The target was lipid A deacylase from Aromatoleum.

Target sequence: MRFTRRWRPPGLAGGMSFALALFAAATTCPAAQGVALQAGSYDSVDSVGVQWLLPVWYRAEWKNWRIASHPELQLNLLRSHSDKAAQAGAFATFRISPIRSGAYPYLEAGLGLHLFSEKKVGRRNLSTRFQFGELIGAGIAWGGRAGGEGETSVGLRLSHYSNAGLKQPNHGIEVFQLTVSHRF

Starting minibinder sequence: LLELARIFFGNAQKDAKELIKDLDDDDVDPQDKFSTFLDIIQQILLGTVLTIIYYHFFVKSNQ

Here is the predicted structure of the unmutated complex.
């Protein structure tokens, strides 16, 4: 006799209902949060991933330019030849864009803290599962206020993960991705 | 906090010396040179951020 308090979700239908509830909760949040999908390949490292974009926590404007910063969480699955790894972490990301109506270009940069499931990925010896991260990127955004509800973006992002020389060897790993995001 | 920042800046200096030496060496994989360059940038950014945090919390708040 199984213990009913350990409520097991009904098979696939239960899992789908839970996923739909999470999606609905995210879409009804009053803060302008977002999601992103990302995928790419660089230097024999293939990747796919998702981001959870948190609300913009810093905005500034001067003349015809604006800067916005948001925290983001990410999860990537990486493959290099037959090696596989998962990576999860957070970036503090800054975007700079011209103030204009309609679609606008942006540049972004970020710095973050991340964990890898492996200490080696392909030929890259990371030495530690913990890695600092940095990113640069560029893209086009539209459909809403910068960093606000309704904004959609498409861009390219190059990220670098390294232990900053705290343990050798520190080969680092670069990840290049197309990123598509939407805030709601 | 300041000691960790000095470690990051010191690591950046070491990597910069290595990169300058490697720029003349055609046998070094260009991808490895690029990775070293990115790591130097990361170390400088980390050191700078820690120094700013130290100044804001330790020096300014202790006045």
């Amino acid at each position: 006799m199984r213990f009913t308090r350990r409520w097991r979700p009904p098979g696939l239908a239960g899992g789908m209902s839970f996923a739909l509830a999470l999606f609905a909760a995210a879409t009804t949040c009053p803060a302008a949060q977002g999601v992103a999908l990302q995928a790419g390949s660089y230097d024999s490292v293939d990747s796919v991933g998702v981001q959870w974009l948190l609300p913009v926590w810093y905005r500034a404007e001067w003349k015809n330019w604006r800067i916005a910063s948001h925290p983001e969480l990410q999860l990537n699955l990486l493959r290099s030849h037959s090696d596989k790894a998962a990576q999860a972490g957070a970036f503090a990301t800054f975007r700079i864009s011209p103030i204009r109506s309609g679609a606008y270009p942006y540049l972004e940069a970020g710095l973050g803290l991340h964990l890898f499931s492996e200490k080696k990925v392909g030929r890259r010896n990371l030495s530690t599962r913990f890695q600092f991260g940095e990113l640069i990127g560029a893209g086009i955004a539209w459909g809403g206020r910068a960093g606000g509800e309704g904004e959609t973006s498409v861009g390219l992002r190059l990220s670098h993960y390294s232990n900053a020389g705290l343990k050798q060897p520190n080969h680092g790993i670069e990840v290049f991705q197309l990123t598509v995001s939407h805030r709601f | 906090l300041l000691e960790l920042a000095r470690i990051f800046f010191g690591n950046a200096q070491k990597d910069a010396k290595e990169l300058i030496k490697d720029l003349d060496d055609d046998d070094v994989d260009p991808q490895d040179k690029f990775s070293t360059f990115l790591d130097i940038i990361q170390q400088i950014l980390l050191g700078t951020v820690l120094t700013i945090i130290y100044y804001h919390f330790f020096v300014k708040s202790n006045q």

All structures and binding effects described here were computed, and would need experiments to confirm them.

## Candidate 1

The first candidate carried Asn11→Asp + Leu38→Pro + Gln43→Phe. In the starting design, Asn11 hydrogen-bonded to the backbone of target Ala164 and Gly165, Leu38 lay against target His160 and Glu174, and Gln43 bonded to the Ala164 backbone. The swaps were predicted to be highly detrimental to binding, and no reliable pose emerged. Proline probably disrupted the binder's second helix, although all three swaps removed contacting side chains.

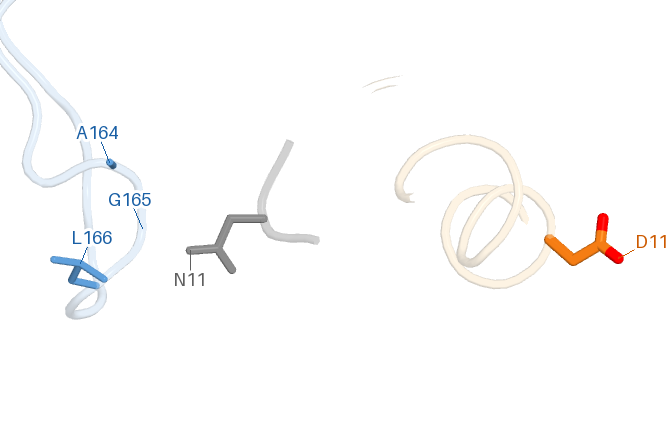
Asn11→Asp overlaid on the earlier pose near target Ala164, Gly165 and Leu166, with the old side chain gray, the new one orange and target residues blue. Dashes in these pictures mark polar contacts in a single prediction; some don't hold up in repeat predictions, and the text doesn't count them.

## Candidate 2

Asn11→Met + Gln42→Ser replaced two hydrogen-bonding residues. Asn11 held the target's Ala164–Gly165 loop, while Gln42 bonded to target Ser162 and the Phe132 backbone and rested on Phe132 and Glu134. The computed consequence for complex formation was a large loss, with the binder's placement uncertain. Methionine lacked asparagine's amide, and serine may have been too short to fill the space at position 42.

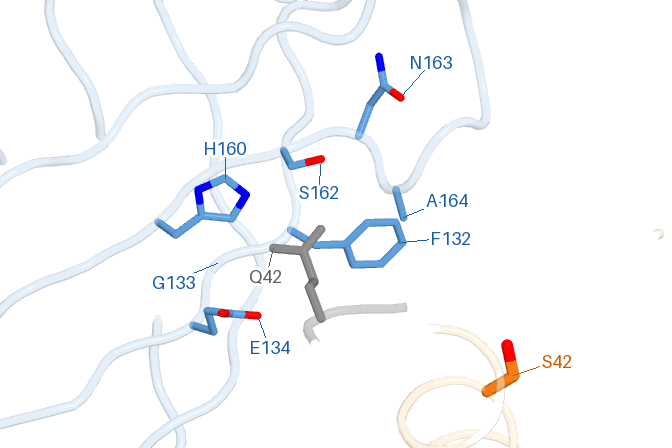
Gln42→Ser overlaid on the earlier pose near target Phe132, Glu134 and Ser162.

## Candidate 3

Asp39→Phe + Gln42→Met + Gln43→Arg altered a polar cluster on the second helix. Asp39 bonded to target Ser162 and Asn170, Gln42 shared Ser162, and Gln43 reached target Ala164. When modelled, the combination badly hurt binding and gave no trustworthy complex. Phenylalanine could not reproduce aspartate's hydrogen bonds, a plausible cause that this candidate did not isolate.

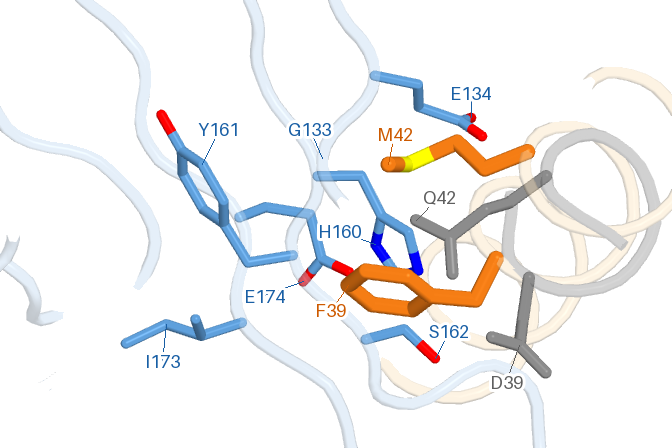
Gln42→Met + Asp39→Phe overlaid on the earlier pose near target Glu134, His160 and Ser162.

## Candidate 4

Phe8→Met + Phe34→Leu + Leu38→Phe exchanged hydrophobic side chains. Phe8 nestled against target Phe132, Ala164 and Leu166, Phe34 against target Leu158, and Leu38 against target His160 and Glu174. In silico, the swaps lowered affinity and left the pose unsettled. Since all three positions stayed nonpolar, side-chain shape probably mattered.

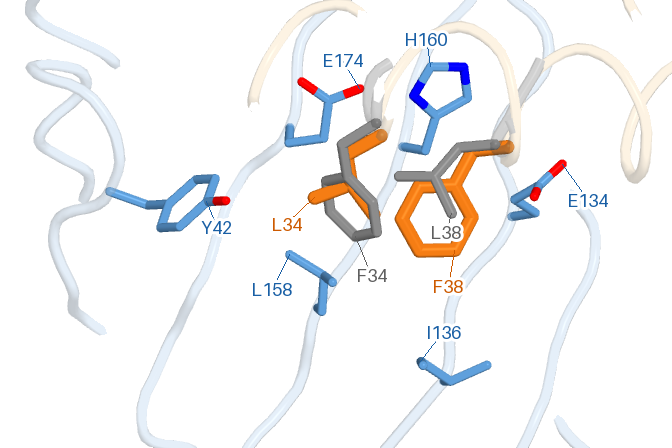
Leu38→Phe + Phe34→Leu near target Leu158, His160 and Glu174.

## Candidate 5

In Ile20→Asp + Asp29→Ser + Ile41→Val + Gln42→Leu, only Gln42 had substantial contacts, with target Phe132, Glu134 and Ser162. Ile20 had no lasting partner, while Asp29 and Ile41 grazed target Arg123 and Glu134, respectively. Against the working design, still the starting sequence, this candidate was predicted to bind far worse. No dependable pose was found, and the responsible swap could not be identified.

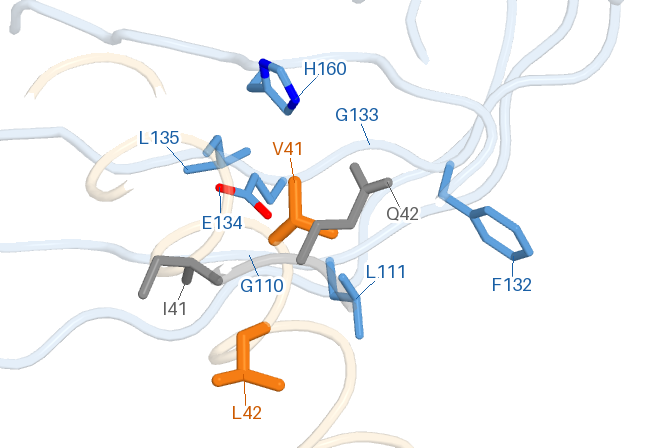
Gln42→Leu + Ile41→Val overlaid on the earlier pose near target Phe132, Glu134 and His160.

## Candidate 6

Next came Asp29→Asn + Gln43→Glu + Leu45→Gln + Phe58→Tyr. Gln43 bonded to target Ala164, Asp29 and Leu45 brushed target Arg123 and Leu111, respectively, and Phe58 had no regular contact. The set was computed to benefit binding and became the working design.

Glu43 still leaned on Ala164 but lost the hydrogen bond, and Gln45 lightly touched target Leu111 and Glu134. Binder Asp39 gained a bond to target His160, whereas binder Gln31 lost its hold on target Tyr42 and Glu174. These mixed changes did not clearly explain the gain.

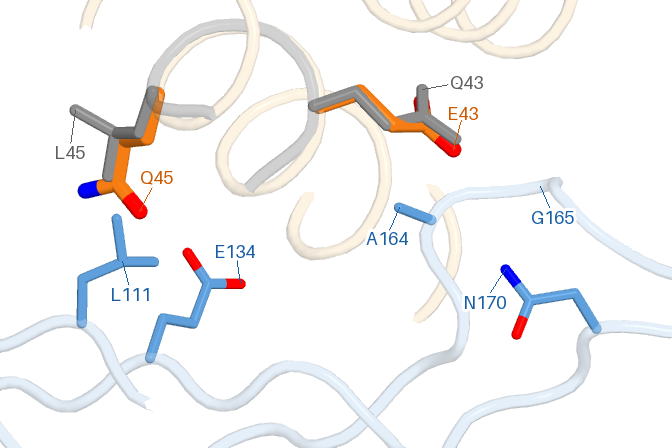
Gln43→Glu + Leu45→Gln near target Leu111, Glu134 and Ala164.

## Candidate 7

Leu38→Ala + Ile41→Phe + Glu43→Ala shortened two side chains and enlarged another. Leu38 covered target His160 and Glu174, Ile41 skimmed target Glu134, and Glu43 rested on target Ala164. The predicted result was a steep loss in complex formation, without a credible pose. The alanines may have left gaps, or the phenylalanine may have crowded the interface.

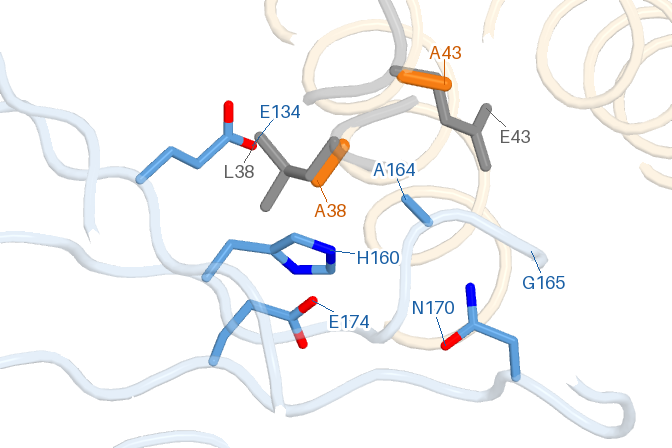
Leu38→Ala + Glu43→Ala near target His160, Ala164 and Glu174.

## Candidate 8

Ile7→Met + Asn11→Thr changed the first helix, where Ile7 just reached target Leu166 and Asn11 bonded to the target's Ala164–Gly165 backbone. On evaluation, the pair severely hurt predicted binding, and the binder could not be placed reliably. Asn11 had now been replaced in three unsuccessful candidates, though never alone, suggesting that its amide's reach and bonding pattern suited this loop.

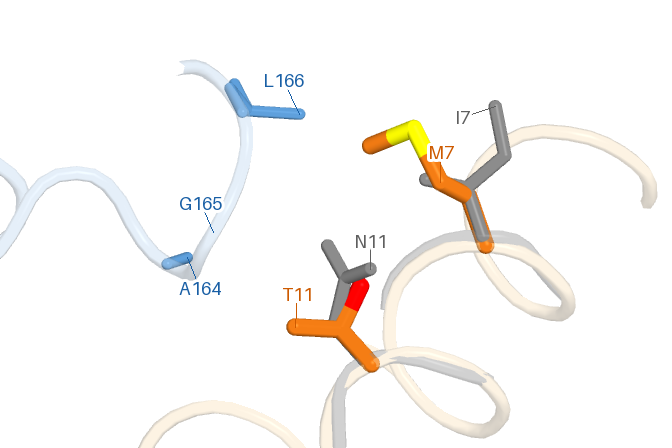
Asn11→Thr + Ile7→Met overlaid on the earlier pose near target Ala164, Gly165 and Leu166.

## Candidate 9

Phe34→Leu + Glu43→Leu + Gln45→Glu replaced residues that met target Leu158, Ala164 and, loosely, Leu111 and Glu134, in that order. The calculations pointed to lower affinity.

Leu34 lost Leu158 and only brushed target Tyr42, while Leu43 kept Ala164. Glu45 lay on Leu111 but brought its negative charge close to Glu134. Binder Asp32 gained a salt bridge to target Arg124, but binder Phe8 and Asn11 lost target Leu166 and Gly165, respectively. Charge repulsion and poorer packing probably both contributed.

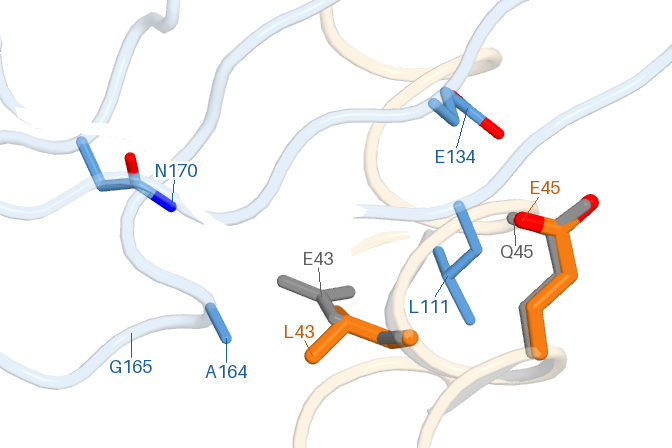
Gln45→Glu + Glu43→Leu near target Leu111, Glu134 and Ala164.

## Candidate 10

Before Gln31→Glu + Phe34→Tyr + Ile41→Met, Gln31 sat against target Asp43, Phe34 against target Leu158, and Ile41 at the edge of target Glu134. The candidate was expected to bind much worse than the working design and had no well-defined pose. Glu31 may have repelled Asp43, and tyrosine's hydroxyl may have suited the nonpolar Leu158 poorly.

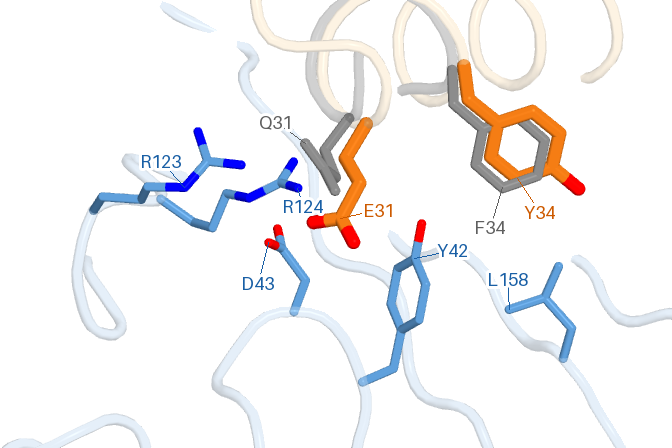
Gln31→Glu + Phe34→Tyr overlaid on the earlier pose near target Tyr42, Asp43 and Leu158.

## Candidate 11

Glu18→Gln + Gln42→Leu paired a position with no stable contact and one engaging target Phe132, Glu134 and Ser162. The pair proved beneficial to modelled binding and was carried forward.

Leu42 gave up the side-chain hydrogen bonds but kept the packing on Phe132 and Glu134 and the main-chain bond to Glu134. Binder Gln45 now bonded to Glu134, Asp32 formed a salt bridge with target Arg124, and Asp39 traded target His160 for Asn170. Filling position 42 thus seemed more important than polarity there, and leucine alone was unlikely to explain candidate 5.

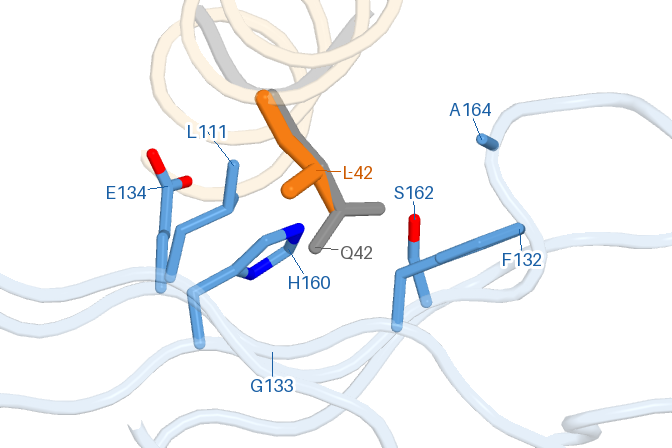
Gln42→Leu near target Phe132, Glu134 and Ser162.

## Candidate 12

Gln31→Ile + Ser35→Thr + Glu43→Lys + Leu46→Ala ran along the second helix. Gln31 touched target Asp43, Ser35 bonded to target Arg124 and Glu174, Glu43 met target Ala164, and Leu46 covered target Leu111 and Phe132. Complex formation suffered a large computed loss, and no convincing pose remained. Lost hydrophobic cover at 46 and crowding by threonine's methyl at 35 were both possible causes.

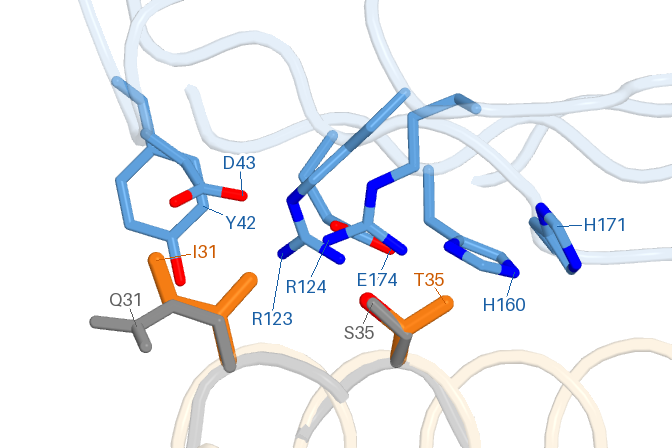
Ser35→Thr + Gln31→Ile overlaid on the earlier pose near target Asp43, Arg124 and Glu174.

## Candidate 13

Asn29→Glu + Leu42→Gln + Gln45→Leu + Thr48→Ile restored two starting residues. Leu42 lay on target Phe132 and Glu134, Gln45 met target Leu111 and bonded to Glu134, Asn29 grazed target Arg123, and Thr48 had no steady partner. The swaps neither clearly helped nor hurt predicted binding, so the working design was retained.

Gln42 bonded to target Ser162 and the Phe132 and Ala164 backbones, while Leu45 kept only Leu111. Binder Asp39 switched from target Asn170 back to His160. Bonds gained at 42 may have offset the one lost at 45.

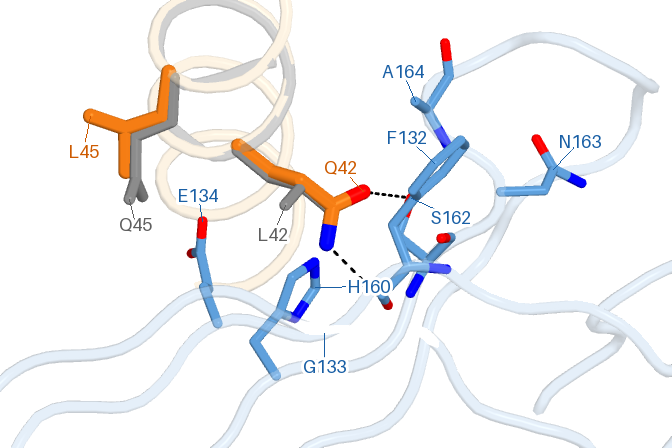
Leu42→Gln + Gln45→Leu, with the earlier binder overlaid on the new pose, near target Phe132, Glu134 and Ser162.

## Candidate 14

Thr36→Leu + Ile40→Val + Phe57→Leu involved three second-helix residues without persistent target contacts. In silico, the swaps raised affinity, and they entered the working design. The new residues made no lasting contacts either, leaving the gain unexplained, though an effect on the binder's own fold was conceivable.

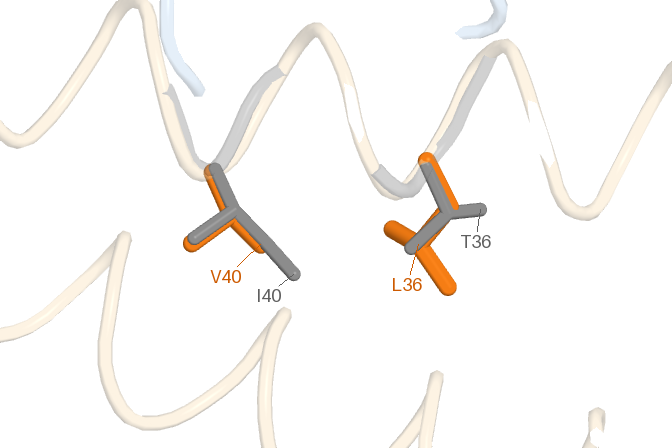
Thr36→Leu + Ile40→Val, with no target residue close enough to be drawn.

## Candidate 15

Asp39→Ser + Leu42→Arg replaced the partner of target Ser162 and Asn170 and the leucine lying on target Phe132 and Glu134. Relative to the working design, predicted binding was far worse, with no secure pose. Serine probably could not span aspartate's partners, and arginine may have been too large despite the nearby acidic Glu134.

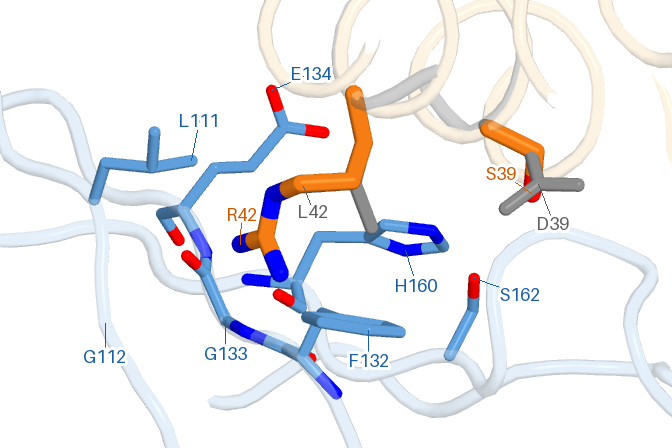
Leu42→Arg + Asp39→Ser overlaid on the earlier pose near target Phe132, Glu134 and Ser162.

## Candidate 16

In Gly10→Asp + Ile20→Lys + Asn29→Ser, the first two residues had no consistent target contact, and Asn29 only skimmed target Arg123. The swaps were predicted to be beneficial and were kept. None of the new residues engaged the target steadily, so contacts gave no explanation. Replacing a flexible glycine may have stabilized the first helix.

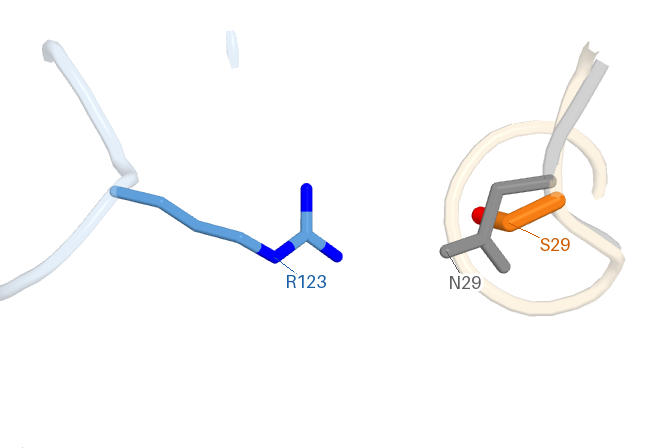
Asn29→Ser near target Arg123.

## The resulting design

The best design was candidate 16, which also inherited swaps from candidates 6, 11 and 14. It had a confidently modelled interface and was predicted to bind far better than the start.

Final sequence: LLELARIFFDNAQKDAKQLKKDLDDDDVSPQDKFSLFLDVILEIQLGTVLTIIYYHLYVKSNQ

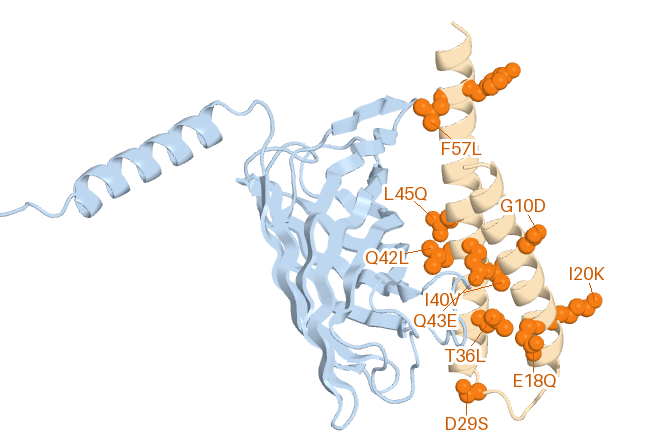
The final complex, with the target pale blue, the binder pale orange and side chains differing from the start as orange spheres.

Because swaps always came in groups, preferences at single positions remained inferences. The predictions favored hydrophobic binder side chains of particular shapes: Phe8 on target Phe132, Ala164 and Leu166, Phe34 on target Leu158, Leu38 on target His160 and Glu174, and Leu46 on target Leu111 and Phe132. They also favored keeping the binder's polar anchors: Asn11 at the target's Ala164–Gly165 backbone, Asp32 at target Arg123, Ser35 at target Arg124 and Glu174, and Asp39 among target His160, Ser162 and Asn170.

Binder positions 42 and 45 accepted leucine or glutamine, and position 43 glutamine or glutamate. Further predicted gains came from swaps away from the interface. The changes to avoid, on this evidence, were proline within the second helix, shrinking the packing residues, replacing Asn11 or Asp39, and placing acids at binder positions 31 and 45, beside target Asp43 and Glu134.